# Fitting a nanobody to a bacterial VRR-NUC domain

How can a binder cover greasy side chains, pair with exposed backbone and accommodate nearby charges all at once? That is the problem posed by this site on a bacterial VRR-NUC domain-containing protein, where helices flank a strand.

The target: MSLEKALEKRLTNEVKKMKGLALKFWCVSFTGFPDRVVLIPLGKIFFIEFKDTGKKLSKRQELVHKLLIKLGFQVWVIDTQELLTGFLNAAKG

The starting nanobody: QVQLQESGGGLVQPGGSLRLSCAASGFTVRTYTMGWFRQAPGKEREFVAASFALVGITNYADSVKGRFTISTDNAKNTVYLQMNSLNSGDTAVYYCAASRPFRRDLSEDFLYAYWGQGTQVTVSS

This is the structural model for those sequences.
């Protein structure tokens, strides 16, 4: 199982335990958007970009991440189990 | 209200040491990406060091590796920058910065939403 696939499975399961949703996201008219959205009770929203080892963000992804951060949203680029653990702890509050 | 307050700057001789502090309120430093940046007169602000204490990740600029150490005291909600073997190139205003967004490369200033007012470090020649 690839690292990205393992991280996605773990994210989905752990977010479900928090009574949230971890959704694949696909925007037809806006490229470079993070590929996961996490929704947690009380209106919490997080954007997640999973990466396998050695993969970089595209130029478009970097620009979109910068825009989302400037708007005040959290965007996490997760390429290890340790970083995923960090996200899950931060999401709990 | 998120607030960052730096302290510990001052005048030091070449080869000396200083420890900068960044006291944070309105959030828990353990769960944030915390960074130090510096700006010398007439220069652009540059990255110095960063940490994400929850998972034990640190980054350092090449110019400070082996000389500077970033650390946290979770009980005091404070981030430190221990600066050893200081030289004239380290003279600058040092800024503490904080961000919720996380990625492994912590060196870009756009990642940081909150900034302190800065503390002056002067290494006399």
């Amino acid at each position: 199982m690839s690292l990205e696939k393992a991280l996605e499975k773990r994210l989905t399961n752990e977010v479900k335990k928090m009574k949230g949703l971890a959704l694949k996201f696909w925007c037809v008219s806006f490229t470079g958007f993070p590929d996961r959205v996490v929704l947690i009770p009380l209106g919490k929203i997080f954007f997640i970009e999973f990466k396998d080892t050695g993969k970089k963000l595209s130029k478009r992804q970097e620009l979109v991440h910068k825009l989302l951060i400037k708007l005040g949203f959290q965007v996490w680029v997760i390429d290890t189990q340790e970083l995923l653990t960090g996200f899950l702890n931060a999401a709990k509050g | 209200q998120v607030q960052l307050q730096e302290s510990g700057g001052g005048l030091v001789q070449p080869g000396g040491s200083l420890r900068l502090s960044c006291a944070a309120s309105g959030f828990t430093v353990r769960t944030y990406t915390m960074g130090w940046f510096r700006q010398a007169p007439g220069k652009e602000r540059e990255f110095v060091a960063a940490s994400f204490a929850l998972v034990g990740i640190t980054n350092y600029a090449d110019s400070v590796k082996g000389r500077f150490t970033i650390s946290t005291d979770n009980a005091k909600n404070t981030v430190y920058l221990q600066m050893n073997s200081l030289n004239s190139g380290d003279t600058a205003v040092y800024y503490c910065a904080a961000s919720r967004p996380f990625r492994r490369d912590l060196s870009e200033d756009f990642l940081y939403a909150y900034w302190g007012q800065g503390t002056q470090v002067t290494v006399s020649s």

Numbering runs sequentially along each chain, without an antibody scheme. All structures and binding changes here come from computation on predicted interfaces, not from measurement. Each variant alters one binder residue in the baseline, the best design so far.

## 1. p.Pro101Leu

Pro101, in the binder's CDR3 loop, rests on target Ile69. Is p.Pro101Leu likely to harm binding?

No, it is likely beneficial and becomes the baseline. Leucine touches target His65, Ile69 and Val75, probably filling this largely nonpolar patch better. The pose also shifts, rearranging CDR2 contacts.

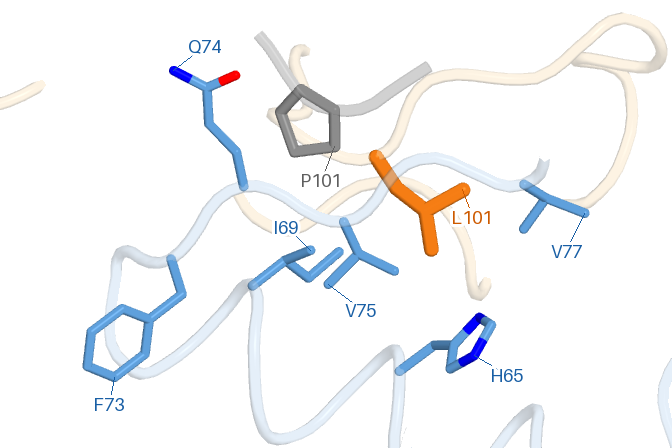
Here p.Pro101Leu appears near His65, Ile69 and Val75, with the old side chain gray, the new one orange and target residues blue. Here and below, any dashes link polar atoms that lie close in one sampled model; the text goes by what most predictions agree on, which may be fewer bonds.

## 2. p.Arg100Trp

Arg100, in CDR3, lies against target Gln74 and makes a backbone hydrogen bond with Val75. Does p.Arg100Trp enhance binding?

No, predicted binding falls. Tryptophan keeps both contacts and adds target Gly72 and Phe73, so the contacts leave the loss unexplained.

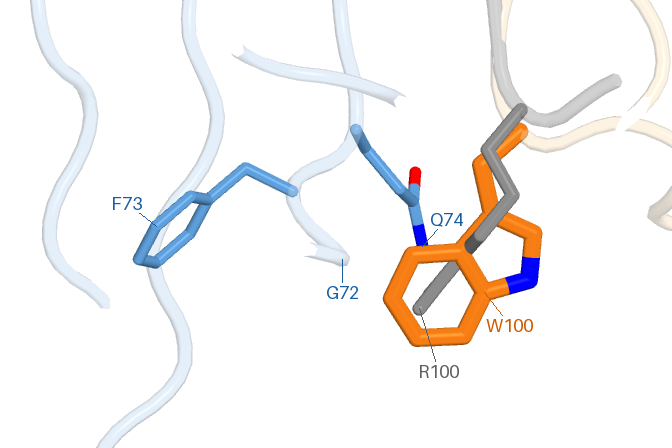
The change p.Arg100Trp beside target Gly72, Phe73 and Gln74.

## 3. p.Arg104Thr

Arg104, in CDR3, forms a salt bridge with target Asp79. Is p.Arg104Thr a gain or a loss?

Seemingly neither, in the model, and the baseline stands. Threonine only grazes Asp79, but binder Arg103 gains a salt bridge with target Glu62, which may compensate.

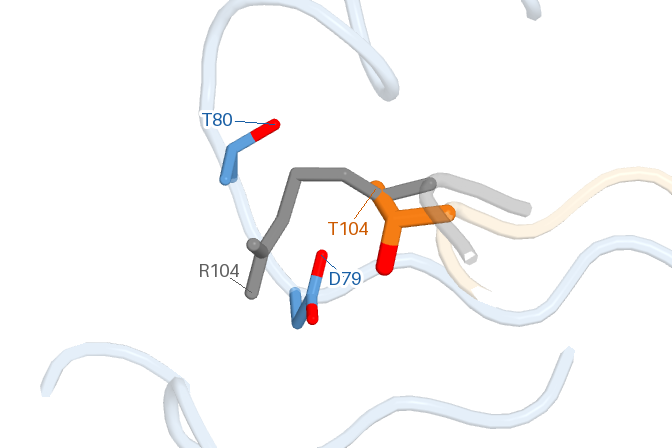
The change p.Arg104Thr beside target Asp79 and Thr80.

## 4. p.Phe102Leu

Phe102, in CDR3, touches target Gln74 and Trp76, and its backbone hydrogen-bonds to Val75 and Val77. Is p.Phe102Leu likely to be harmful?

Yes, the predicted loss is large. No reliable pose emerges, suggesting that leucine cannot replace the flat ring against Trp76.

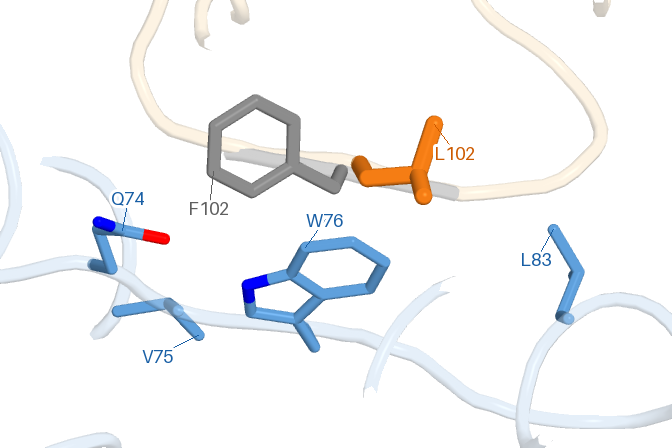
The change p.Phe102Leu beside target Gln74, Val75 and Trp76.

## 5. p.Tyr112Asp

Tyr112, in CDR3, has no lasting contact with the target. Does p.Tyr112Asp enhance binding?

No, modelled binding is weaker, and the pose becomes uncertain. Direct contacts cannot explain this; perhaps tyrosine supports the loop's shape.

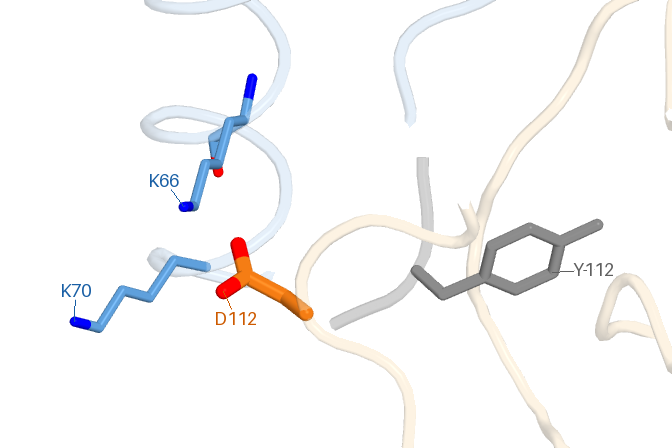
The change p.Tyr112Asp with target Lys66 and Lys70.

## 6. p.Ile57Gly

Ile57, in CDR2, just brushes target Leu83. Is p.Ile57Gly a gain or a loss?

A predicted loss. Glycine makes no persistent contact, and binder Phe52 leaves target Trp76. Removing the side chain may loosen CDR2.

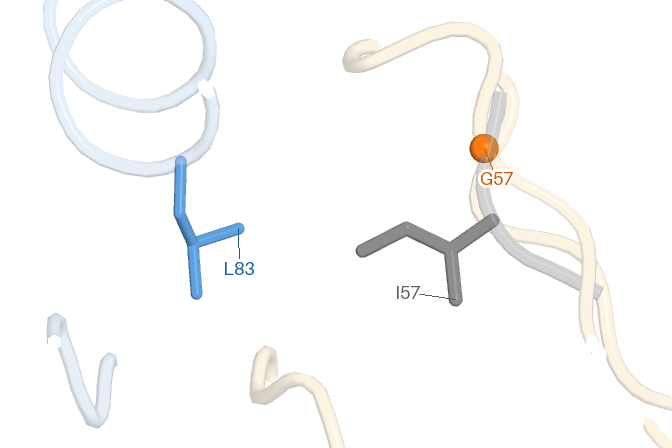
The change p.Ile57Gly beside target Leu83.

## 7. p.Phe102Met

Binder Phe102 still lies against target Gln74 and Trp76. Is p.Phe102Met likely to harm binding?

Yes, it is likely harmful. Methionine retains the backbone bonds and the Trp76 contact but loses Gln74. With both nonaromatic replacements falling short, the ring itself seems to matter.

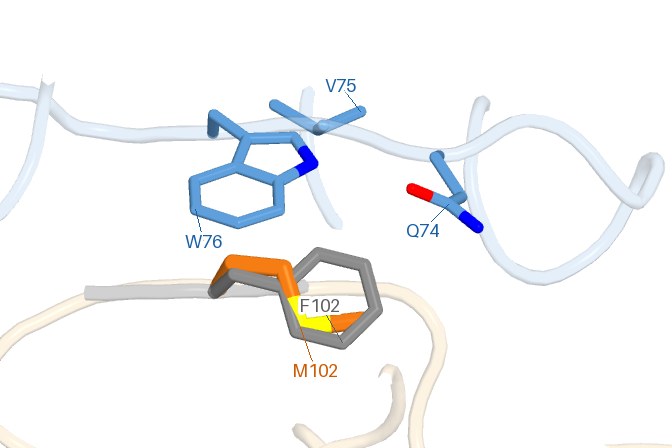
The change p.Phe102Met beside target Gln74, Val75 and Trp76.

## 8. p.Arg104Glu

Binder Arg104 still pairs with target Asp79. Does p.Arg104Glu enhance binding?

No, predicted binding drops sharply, with no dependable pose. Since neutral threonine is tolerated, repulsion from Asp79 is a likelier cause than the missing salt bridge.

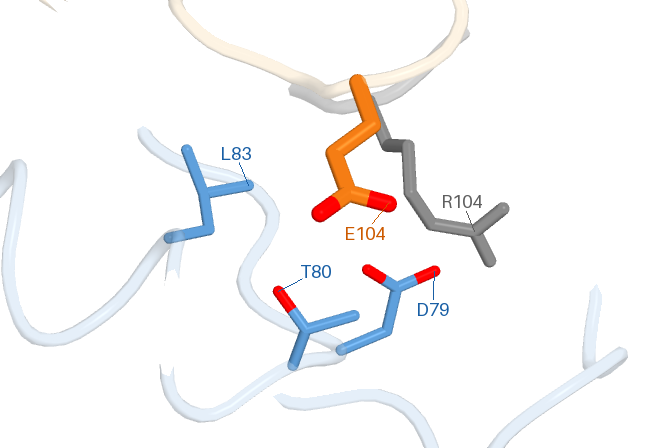
The change p.Arg104Glu, laid onto the baseline's pose, beside target Asp79 and Thr80.

## 9. p.Leu54Tyr

Leu54, in CDR2, touches target Ala90. Is p.Leu54Tyr a gain or a loss?

A wash in the model, so leucine stays. Tyrosine adds target Trp76, but binder Val55 loses Trp76 and Leu83, so the two may simply trade contacts.

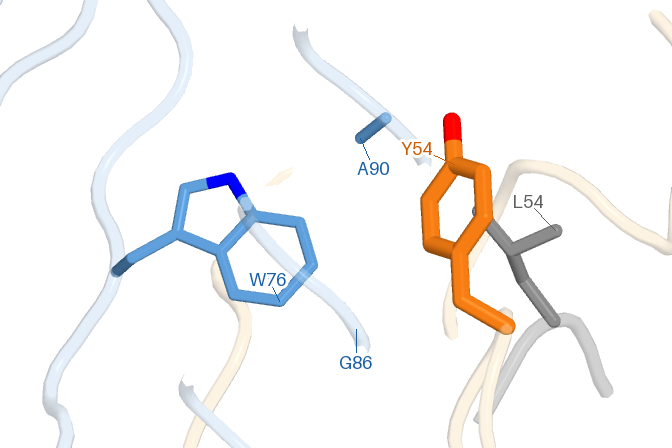
The change p.Leu54Tyr beside target Trp76 and Ala90.

## 10. p.Leu101Arg

Binder Leu101 sits against target His65, Ile69 and Val75. Is p.Leu101Arg likely to be harmful?

Yes, severely so in the prediction, which finds no trustworthy pose. Burying a charge against this patch is probably costly.

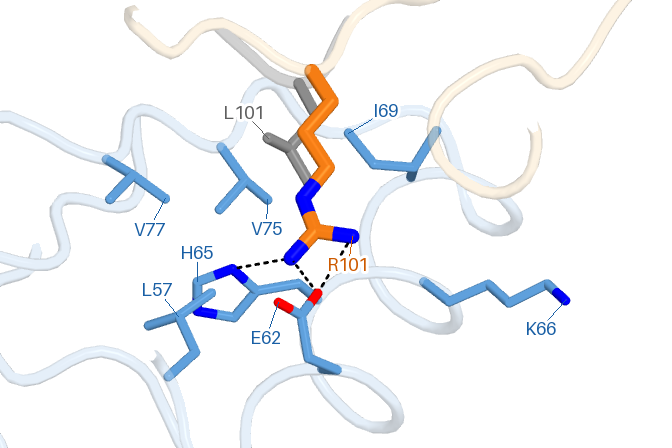
The change p.Leu101Arg beside target His65, Ile69 and Val75.

## 11. p.Arg100Leu

Binder Arg100 still meets target Gln74 and bonds to Val75 through its backbone. Does p.Arg100Leu enhance binding?

Yes, predicted binding improves, making this the baseline. Leucine keeps both contacts and adds target Ile69, Gly72 and Phe73, although binder Leu101 loses His65. Tryptophan misses Ile69, so a compact nonpolar shape may fit better.

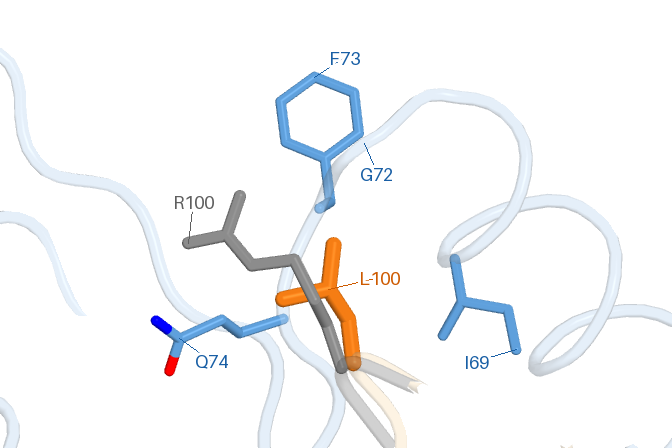
The change p.Arg100Leu beside target Ile69, Gly72, Phe73 and Gln74.

## 12. p.Leu101Met

Binder Leu101 now touches target Ile69 and Val75. Is p.Leu101Met a gain or a loss?

Neither, by the prediction, and leucine remains. Methionine keeps Ile69 and trades Val75 for His65 and Lys66. Either medium-sized nonpolar side chain seems to serve.

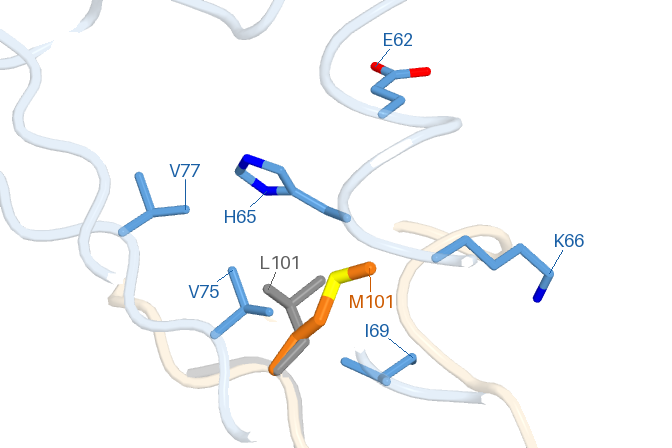
The change p.Leu101Met beside target His65, Lys66, Ile69 and Val75.

## 13. p.Arg103Ser

Arg103, in CDR3, leans on target Val77. Is p.Arg103Ser likely to harm binding?

Yes, the computed loss is large. Serine still touches Val77, so the contacts do not explain it. Arginine's reach may matter, since it bridges to target Glu62 in several related designs, though not in this baseline.

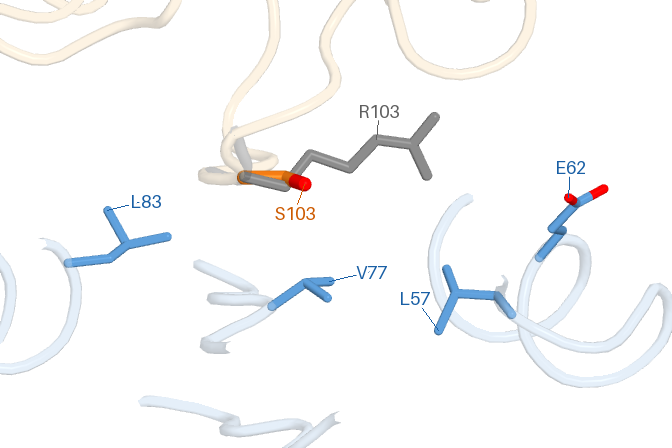
The change p.Arg103Ser beside target Glu62 and Val77.

## 14. p.Val55Gln

Val55, in CDR2, touches target Leu83 and Gly86. Does p.Val55Gln enhance binding?

No, expected binding declines. Glutamine keeps Gly86 but exchanges Leu83 for Thr85. A longer, polar side chain may sit poorly against this helix.

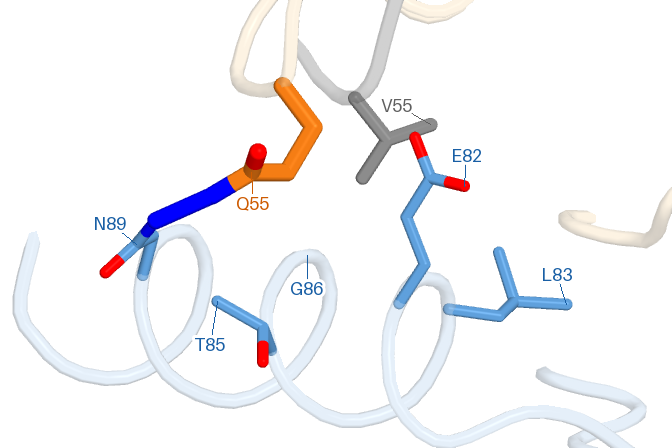
The change p.Val55Gln beside target Leu83, Thr85 and Gly86.

## 15. p.Ala113Leu

Ala113, in CDR3, contacts target Ile69. Is p.Ala113Leu a gain or a loss?

A predicted gain, and the new baseline. Leucine reaches both Ile69 and Lys70, plausibly covering more of the helix, including lysine's hydrocarbon stem. Binder Arg103 also regains its bridge to target Glu62.

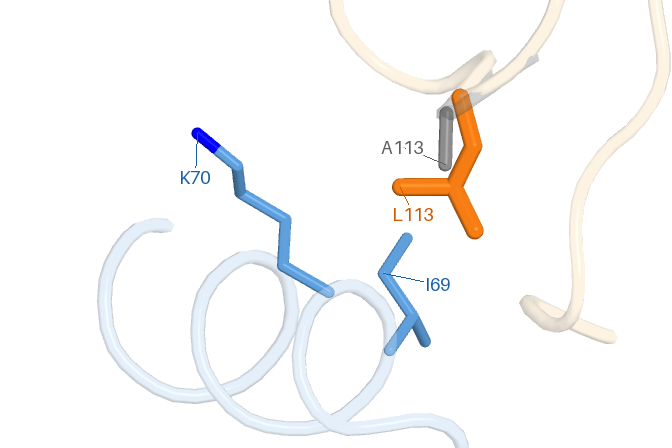
The change p.Ala113Leu beside target Ile69 and Lys70.

## 16. p.Leu54Ala

Binder Leu54 now only skims target Ala90. Is p.Leu54Ala likely to be harmful?

No, it is likely neutral, and the baseline holds. Alanine makes no regular contact. With tyrosine also tolerated, this position appears to contribute little.

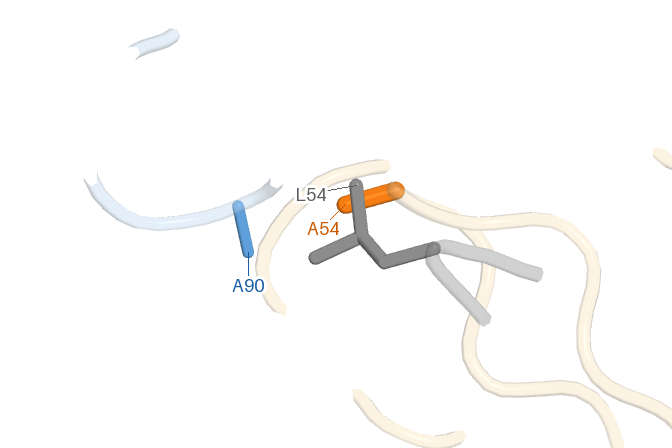
The change p.Leu54Ala beside target Ala90.

## 17. p.Val55Ala

Binder Val55 now meets target Trp76, Leu83 and Gly86. Does p.Val55Ala enhance binding?

No, predicted binding is essentially unaltered, so valine stays. Alanine keeps only Gly86. Glutamine's penalty therefore probably reflects its size or polarity more than lost contact with Leu83.

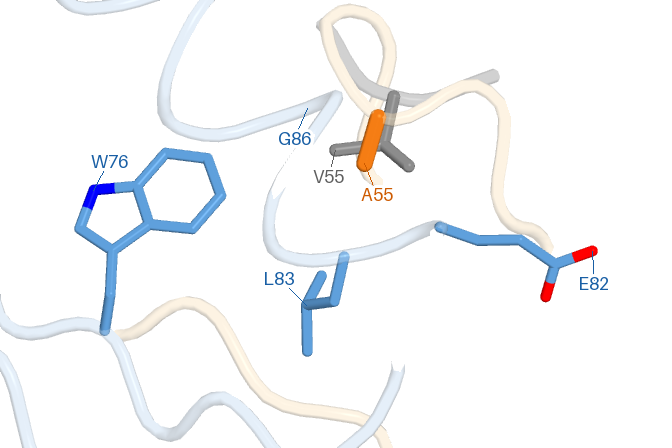
The change p.Val55Ala beside target Trp76, Leu83 and Gly86.

## 18. p.Leu113Ile

Binder Leu113 covers target Ile69 and Lys70. Is p.Leu113Ile a gain or a loss?

Seemingly a wash in the model, and leucine is kept. Isoleucine touches the same pair, suggesting that nonpolar bulk matters more than branching.

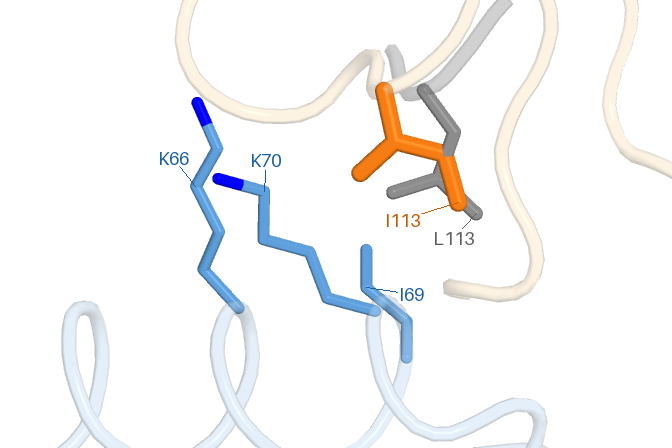
The change p.Leu113Ile beside target Ile69 and Lys70.

## 19. p.Leu111Phe

Leu111, in CDR3, lightly touches target Glu62 and Ile69. Is p.Leu111Phe likely to harm binding?

No, it is likely beneficial and is carried forward. The ring settles against Glu62 and Lys66, probably along their hydrocarbon portions. This apparently outweighs binder Glu108 coming close to the like-charged Glu62.

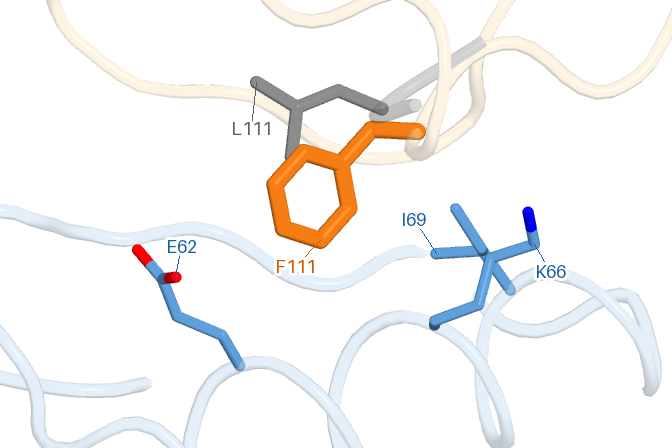
The change p.Leu111Phe beside target Glu62, Lys66 and Ile69.

## Which design comes out best?

The best design carries p.Arg100Leu + p.Pro101Leu + p.Leu111Phe + p.Ala113Leu. It is predicted to bind far better than the start, with a confidently modelled interface.

Its sequence: QVQLQESGGGLVQPGGSLRLSCAASGFTVRTYTMGWFRQAPGKEREFVAASFALVGITNYADSVKGRFTISTDNAKNTVYLQMNSLNSGDTAVYYCAASLLFRRDLSEDFFYLYWGQGTQVTVSS

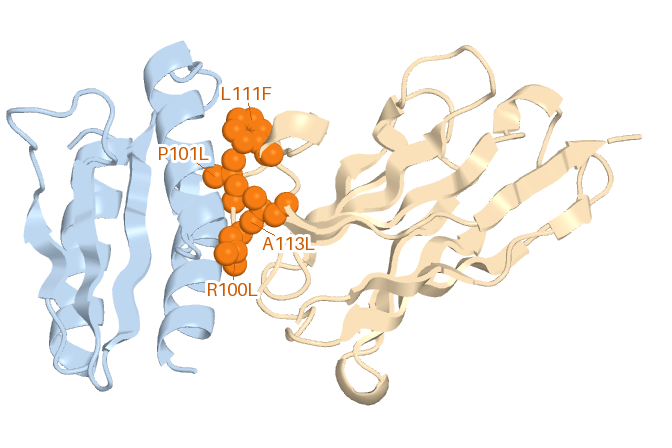
The whole final complex, with the target pale blue, the binder pale orange and side chains that differ from the start as orange spheres.

## What does this target want from a binder?

The predictions favor an interface carried by CDR3. The backbone at binder positions 100 and 102 pairs with target Val75 and Val77, while phenylalanine at 102 lies against Trp76. Medium-sized nonpolar side chains surround target Ile69: leucine at 100, leucine or methionine at 101, and leucine or isoleucine at 113. Phenylalanine at 111 covers target Glu62 and Lys66, and arginine is favored at 103, within reach of Glu62. In CDR2, position 54 is permissive and 55 suits a small nonpolar residue.

The predictions argue against tryptophan at binder position 100, arginine at 101, losing the ring at 102, serine at 103, glutamine at 55 and an acid at 104, facing target Asp79. They also favor keeping binder Ile57 and Tyr112, despite their sparse or absent contact with the target.